A lone arginine stands out on the target surface considered here, the only positive side chain in a largely helical patch of aliphatic, hydroxyl-bearing and acidic residues. The target is 8-oxo-dGTP diphosphatase from Gammaproteobacteria, and the binder is a 74-residue miniprotein. All structures and outcomes here are computed rather than measured, so real binding may differ.

Target sequence: MPITAPEIAVAAGVIAGPGDQVLLTRRLQSAHQGGKWEFPGGKIEADEAPAAALRRELNEELGINVVTARSLIEVAHDYGDKRVRLYVFVVDAFTGQPGGLEGQAMQWFDAADLTSLEFPDANRPIVAAYLSSLDSAPSI

Starting binder: QDRRKNEEEFLKELRELMEKARKSGRKLFYRMLYGLIRTGRYNEGIKILKEYVKYVPDARPLFEEFVEILKKYR

The predicted pose of the binder on its target:
């Protein structure tokens, strides 16, 4: 019998740095299995706007305070046993020094190197949307 | 013998593709292809580039050529 899984709302951030760099995180406890890089963020709580969830999660996980962010893409993904909807923002400005406050690894990557990283399936559209937003349209 | 000749033909086709990508003026796209060739992580990179060309459709012909080269020599 097919069962419709409840949809989990998640906010995630593409944290932009100088030269189109992106800050990614990776959970160290899964590193022995070749843990994947991911965009930081977390579940949106009841009655919480996605942008508010983004600010709260990035403060909790990285110790930063978002100053400006813009909506990038909304991604729905079905894992079979659960469905996730990601509300993804580009964080253009923040205060504070990013730190892995939950024990995760952090690294800045050049945008061009993102295609060489392994991402969860749900994150591929995010990477593509961000990369396309950076590639200035060539004249003809 | 045949492997070496096959490798030389592969590299020749890649060089021709990269020159087309350079002339396209899409600097980030060129850098992404170069990064994939340097690292050899084609499977993950192709998945990302397939999504990318949905937003940047004029890169699609070069992306498709890249995929065909990889298929031809694998």
């Amino acid at each position: 019998m097919p069962i419709t899984a409840p949809e989990i709302a998640v906010a995630a951030g593409v944290i932009a740095g100088p030269g189109d760099q992106v800050l990614l995180t990776r959970r160290l406890q899964s590193a022995h299995q070749g843990g994947k890089w991911e965009f930081p963020g977390g579940k949106i709580e009841a009655d919480e706007a996605p942008a508010a969830a983004l600010r709260r999660e990035l403060n909790e996980e990285l110790g930063i305070n978002v100053v400006t962010a813009r909506s990038l893409i909304e991604v729905a993904h079905d894992y079979g046993d659960k469905r996730v909807r990601l509300y993804v923002f580009v964080v253009d400005a923040f205060t504070g020094q990013p730190g892995g406050l939950e024990g995760q690894a952090m690294q800045w990557f050049d945008a061009a190197d993102l295609t060489s990283l392994e991402f969860p399936d749900a994150n591929r559209p995010i990477v593509a949307a961000y990369l396309s937003s950076l590639d200035s349209a060539p004249s003809i | 013998q045949d492997r070496r000749k096959n490798e030389e033909e592969f590299l020749k086709e890649l060089r021709e593709l990269m020159e087309k990508a350079r002339k396209s003026g899409r600097k980030l796209f060129y850098r992404m292809l170069y990064g994939l060739i340097r690292t050899g992580r084609y499977n993950e990179g192709i998945k990302i580039l397939k999504e990318y060309v949905k937003y940047v459709p004029d890169a699609r012909p070069l992306f498709e050529e890249f995929v065909e080269i990889l298929k031809k020599y694998r």

The starting binder has no reliably predicted placement on the target. Each variant is compared with the baseline, the best design so far.

## Variant 1: positions 44, 55 and 71

The predicted effect of E44I+Y55F+K71E on binding is an improvement. The binder now settles into place, with Ile44 against the target's Ser116 and Phe55 among its Ile73, Ala128, Ala129 and Ser132. Glu71 makes no lasting contact. A ring without a hydroxyl plausibly suits that mostly nonpolar patch, though no swap can be credited alone. All three enter the baseline.

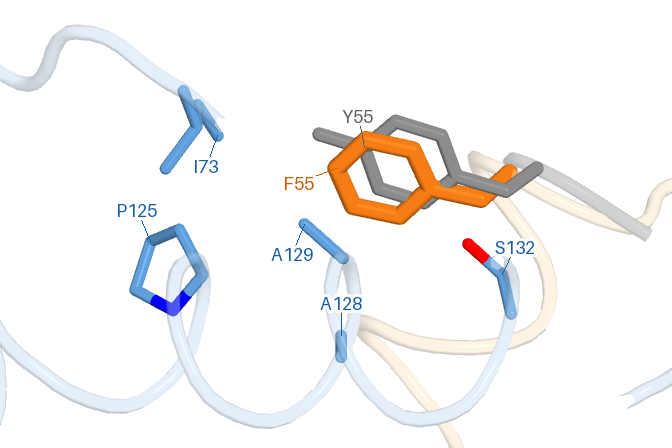
Y55F beside target Ile73, Ala128, Ala129 and Ser132, with the old side chain gray, the new one orange and target residues blue. Throughout, dashed lines are the polar contacts of just the one model drawn; only those that persist from model to model count as bonds in the text.

## Variant 2: positions 28, 48 and 55

With L28I+I48S+F55Y, predicted engagement of the target wanes, and the placement becomes uncertain. In the baseline, binder Leu28 touches the target's Ala112, Leu131, Leu134 and Asp135, while Ile48 meets its Thr115, Arg124 and Val127. Reshaping the first, shrinking the second or restoring the hydroxyl at 55 could each disturb nonpolar packing.

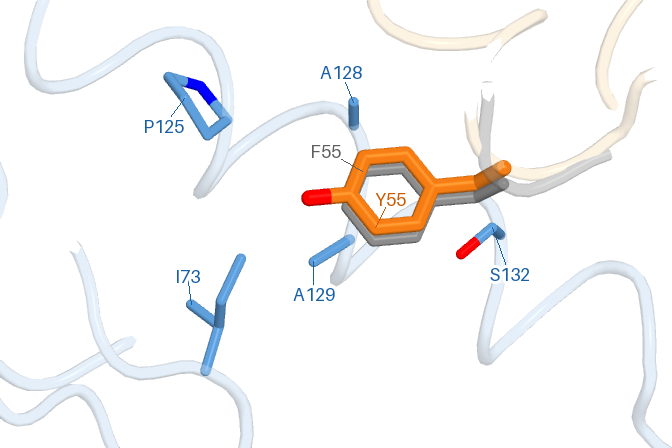
F55Y near target Ile73, Ala128, Ala129 and Ser132.

## Variant 3: positions 31, 39 and 47

R31F+T39H+K47W is likely a large setback, leaving no dependable model of the complex. It removes binder Arg31's salt bridge to target Asp110 and enlarges Thr39, which only grazes target Ser116. It also removes the like-charge pairing of binder Lys47 with target Arg124, but any relief is apparently outweighed.

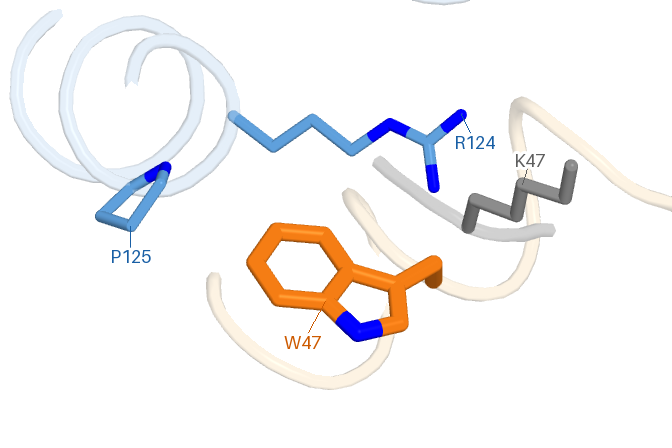
K47W beside target Arg124 and Pro125.

## Variant 4: position 56

With V56K, predicted binding stays put. Like valine, the binder's lysine rests against target Ser132, and it adds a hydrogen bond to the backbone of target Asp135. Binder Ile44 and Tyr52 also gain contact with target Glu118 and Asp135, respectively. Extra contacts need not mean a better design, and the baseline keeps valine.

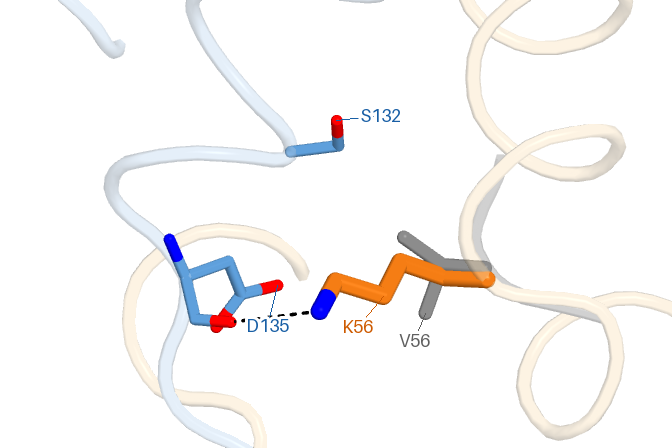
V56K with target Ser132 and Asp135.

## Variant 5: positions 25, 52 and 55

The modelled effect of G25A+Y52R+F55L is a large reduction in binding, with no settled placement. Binder Gly25 only brushes target Ser136, but Tyr52 lies against the target's Leu131 and Ser132 and hydrogen-bonds to its Asp135. Losing that ring together with Phe55 probably strips much of the third helix's contact surface.

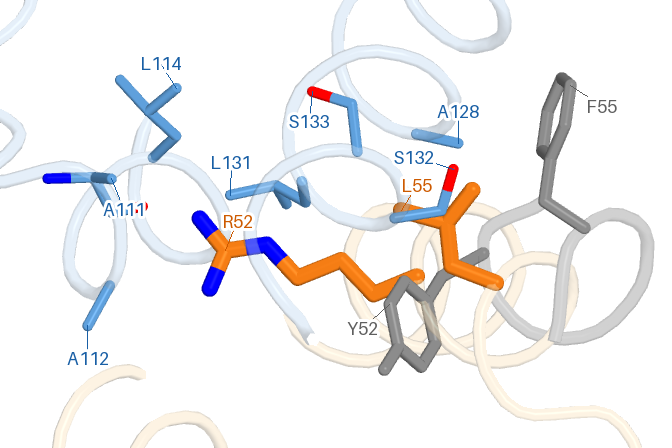
F55L and Y52R laid onto the baseline pose, near target Ala128, Leu131 and Ser132.

## Variant 6: position 28

Engagement by the L28R variant is predicted to weaken, and its position becomes unclear. Arginine might seem a good partner for target Asp135. However, the leucine it replaces also touches the target's Ala112, Leu131 and Leu134, a setting that may not accommodate a long, charged chain.

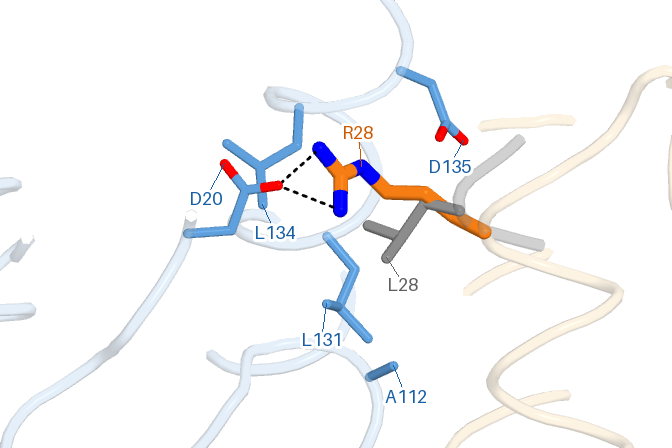
L28R among target Ala112, Leu131, Leu134 and Asp135.

## Variant 7: position 52

Y52M is likely a setback, and the binder no longer docks convincingly. Methionine stays hydrophobic, but offers neither a flat ring for target Leu131 and Ser132 nor a hydroxyl for target Asp135. This single swap suggests that tyrosine supplies more than nonpolar bulk.

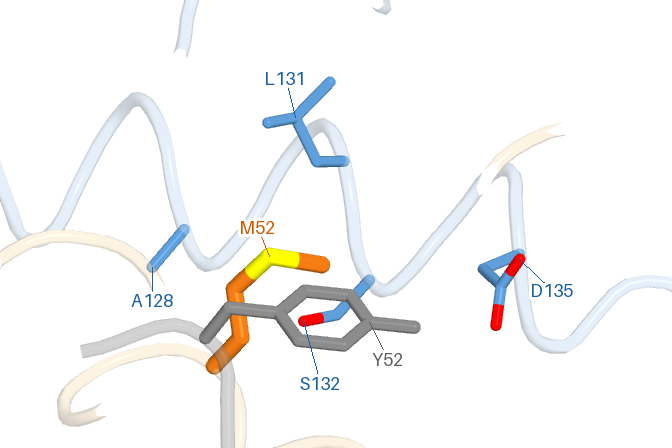
Y52M near target Leu131, Ser132 and Asp135.

## Variant 8: positions 26, 27 and 36

With R26E+K27L+L36V, predicted binding goes down and the placement is lost. Binder Arg26 hydrogen-bonds to the backbone of target Asp135, and Lys27 bonds to that residue through its own backbone. Removing positive charge and adding an acid near the aspartate may be unfavorable. Valine at 36 may also fall short of target Thr115, which leucine reaches.

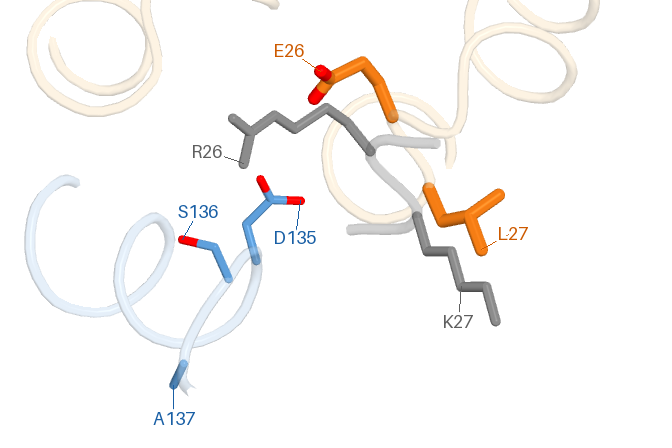
R26E and K27L beside target Asp135, Ser136 and Ala137.

## Variant 9: positions 45, 52 and 56

The expected effect of G45Y+Y52I+V56Y is a steep reduction in binding, without a reliable docking position. Binder Gly45 comes close enough to target Thr115 for their backbones to hydrogen-bond, so a ring may not fit there. The variant also gives up Tyr52's hydroxyl and puts more bulk beside target Ser132, leaving the cause unresolved.

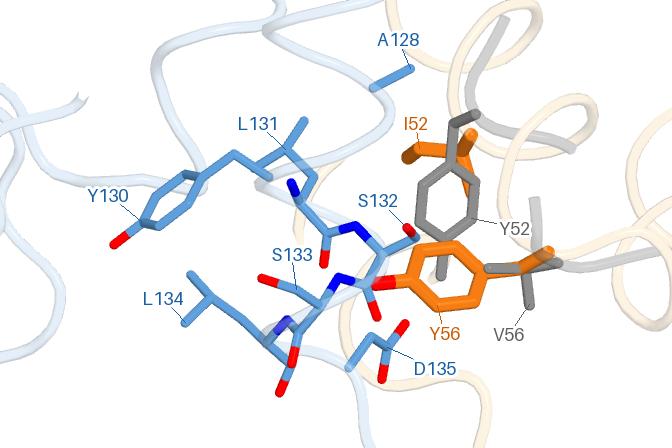
Y52I and V56Y laid onto the baseline pose, near target Leu131, Ser132 and Asp135.

## Variant 10: position 28

With L28Y, modelled engagement falls sharply and no clear placement remains. The space that binder Leu28 occupies beside target Ala112, Leu131 and Leu134 seems too tight for a rigid ring. Together with the arginine result, this suggests a size limit.

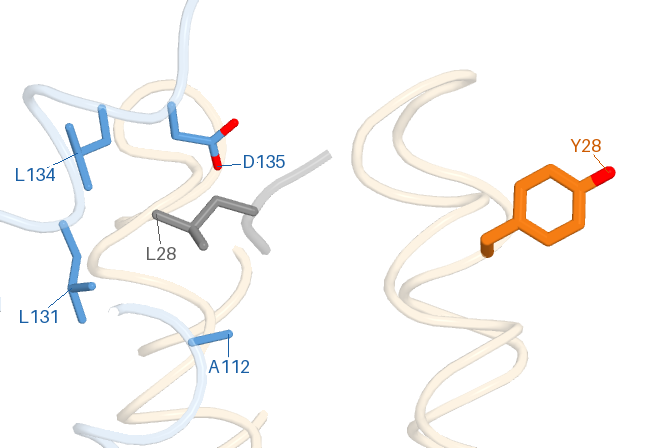
L28Y laid onto the baseline pose, among target Ala112, Leu131, Leu134 and Asp135.

## Variant 11: position 36

L36F is likely a major setback, with the complex no longer well defined. Binder Leu36 rests against target Thr115. Phenylalanine is also nonpolar, so its broader, stiffer shape is the more probable problem.

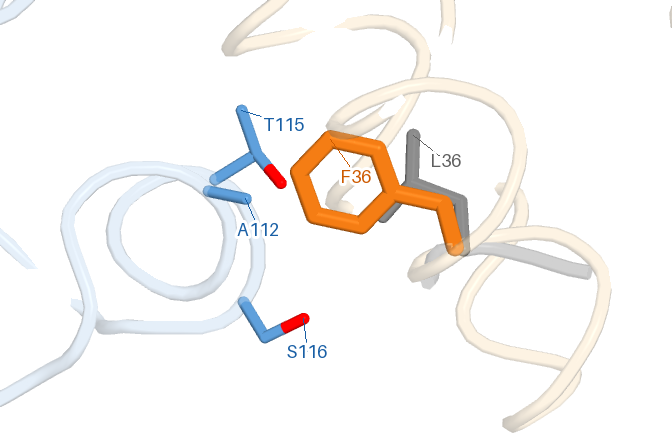
L36F laid onto the baseline pose, near target Ala112, Thr115 and Ser116.

## Variant 12: position 35

With G35S, predicted binding goes up. The binder's glycine has no steady partner, whereas serine hydrogen-bonds to target Asp113. Binder Arg38 gains a salt bridge to the same aspartate, and Leu36 now reaches target Ser116. A small hydroxyl seems to suit this polar edge, and serine may also steady the helix. G35S joins the baseline.

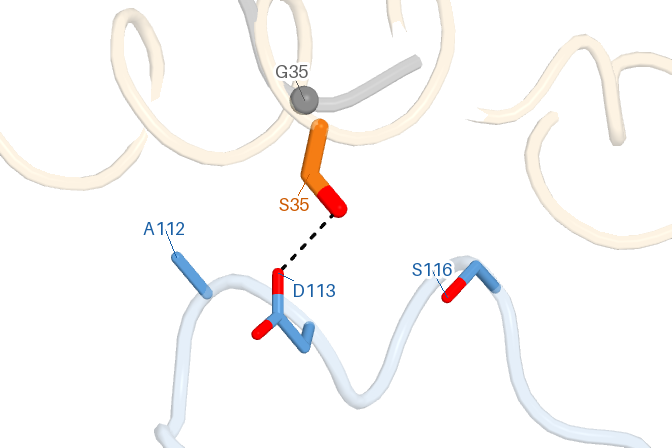
G35S beside target Ala112, Asp113 and Ser116.

## Variant 13: position 28

The predicted effect of L28T is a large improvement. Threonine gives up leucine's contacts with target Ala112 and Leu134, keeps Leu131 and hydrogen-bonds to Asp135. Binder Ser35 and Thr39 gain hydrogen bonds to target Ser116, while Arg26 and Gly45 lose theirs to the backbones of target Asp135 and Thr115. The smaller side chain may let the second helix seat better, consistent with the poor showing of larger ones. L28T is carried forward.

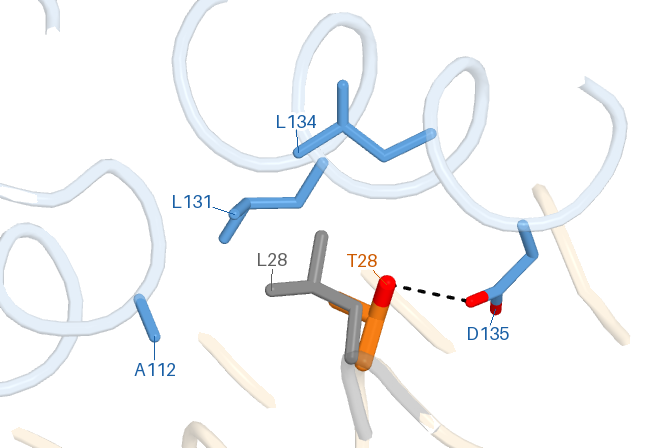
L28T among target Ala112, Leu131, Leu134 and Asp135.

## Variant 14: position 32

Engagement by the M32R variant is expected to drop steeply, and its placement becomes doubtful. Binder Met32 lies against target Ala112 and Thr115. Arginine probably brings a charge into a close-fitting spot with nothing to balance it.

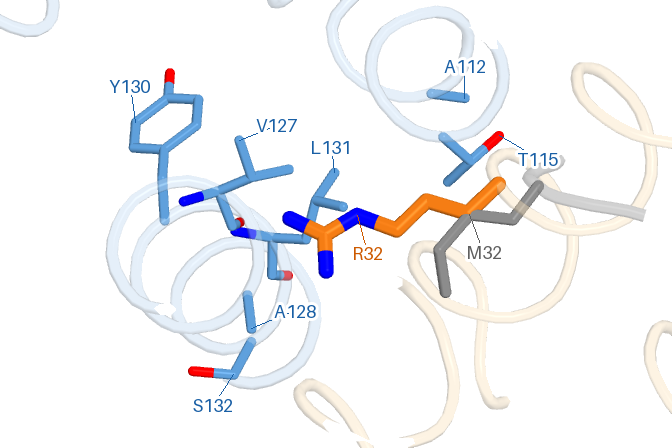
M32R laid onto the baseline pose, near target Ala112, Thr115 and Leu131.

## Variant 15: position 58

D58K is likely a setback. Neither side chain at this position in the binder's fourth helix has a steady target contact, yet binder Ser35 and Thr39 lose their hydrogen bonds to target Ser116. The local contacts do not explain this distant effect.

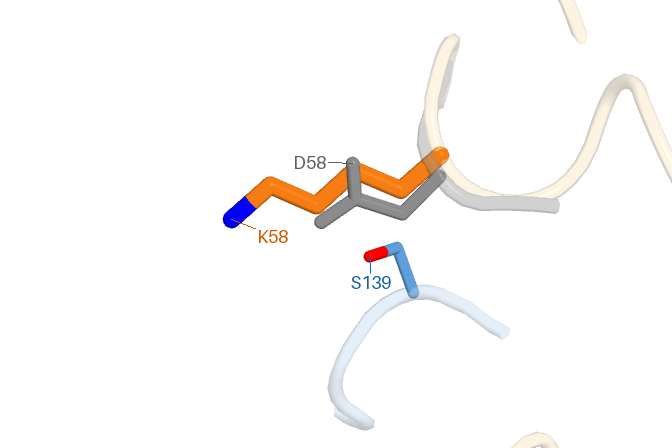
D58K with target Ser139.

## Variant 16: position 48

With I48K, predicted binding goes down sharply, and the binder finds no consistent position. Binder Ile48 nestles against target Thr115, Arg124 and Val127. Lysine probably both spoils that nonpolar fit and brings a positive charge toward the arginine.

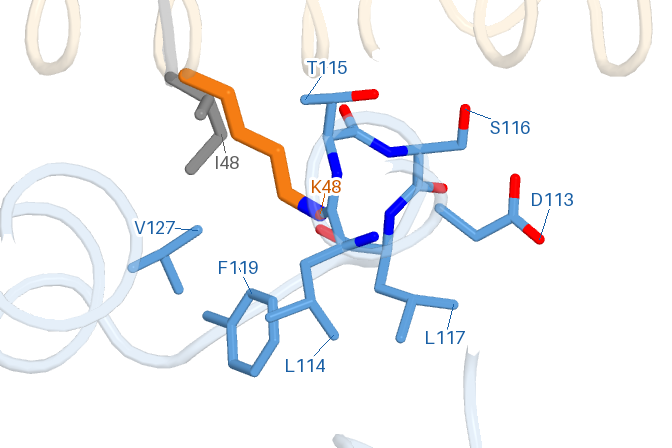
I48K laid onto the baseline pose, near target Thr115, Leu117 and Val127.

## Variant 17: position 41

The computed effect of R41K is a large reduction in binding. Lysine keeps the charge and still touches target Ser116, but loses arginine's hydrogen bond to that residue's backbone. The reach and geometry of the guanidinium group therefore seem to matter in this binder loop.

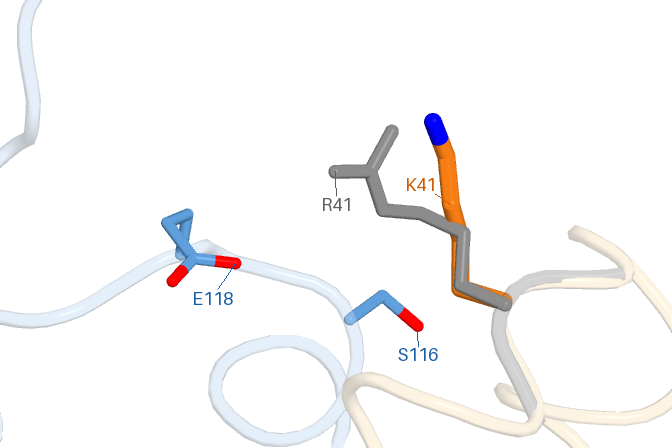
R41K beside target Ser116 and Glu118.

## Variant 18: positions 28, 48 and 51

With T28P+I48K+E51Q, predicted engagement wanes greatly and the docking becomes unreliable. Proline removes binder Thr28's hydrogen bond to target Asp135, and glutamine neutralizes Glu51, which lies against target Arg124. Since I48K is very damaging alone, the other swaps cannot be judged separately.

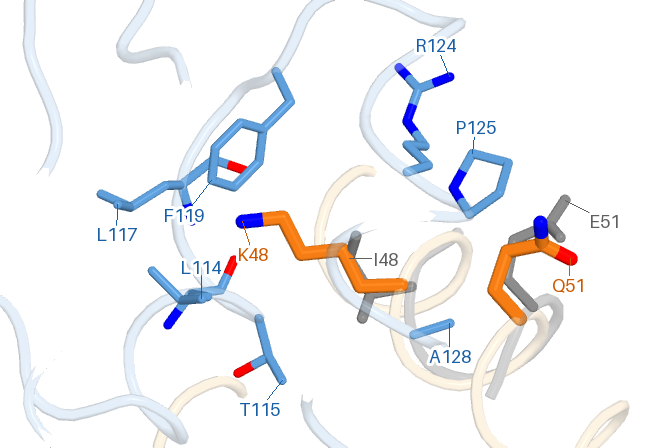
I48K and E51Q laid onto the baseline pose, near target Thr115, Arg124 and Ala128.

## What the target wants

The best design is variant 13, carrying L28T+G35S+E44I+Y55F+K71E. It has a confidently modelled interface and is predicted to bind far better than the start.

Final binder: QDRRKNEEEFLKELRELMEKARKSGRKTFYRMLYSLIRTGRYNIGIKILKEYVKFVPDARPLFEEFVEILEKYR

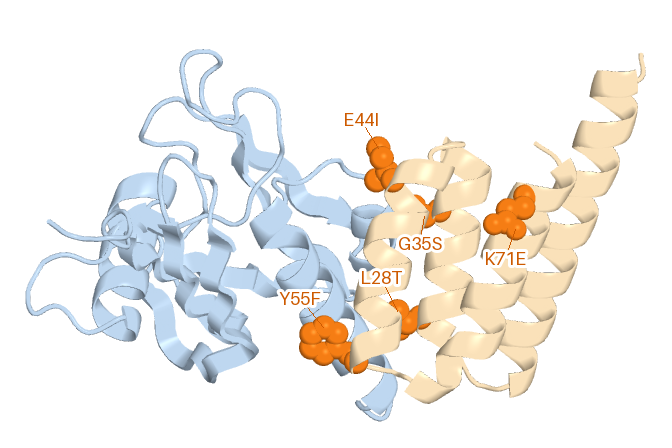
The whole final complex, with the target pale blue, the binder pale orange and side chains that differ from the start as orange spheres.

The predictions favor a nonpolar center formed by the binder's second and third helices. Met32 and Leu36 cover target Thr115, Ile48 meets target Val127 and Arg124, and Ile44 sits against target Ser116. Phe55 covers target Ile73, Ala128 and Ala129, although it and Ile44 are never tested alone.

Around that center, the predictions favor precisely placed polar groups. Binder Thr28 and Tyr52 offer hydroxyls to target Asp135, and Ser35 and Thr39 do so around target Asp113 and Ser116. Binder Arg41 reaches the backbone of target Ser116, Arg31 pairs with target Asp20 and Asp110, and Arg38 pairs with target Asp113.

They disfavor large side chains at binder position 28, a ring at 36, positive charge at 32 or 48, methionine at 52, and lysine at 41 or 58. Position 56 tolerates lysine, but with no predicted benefit.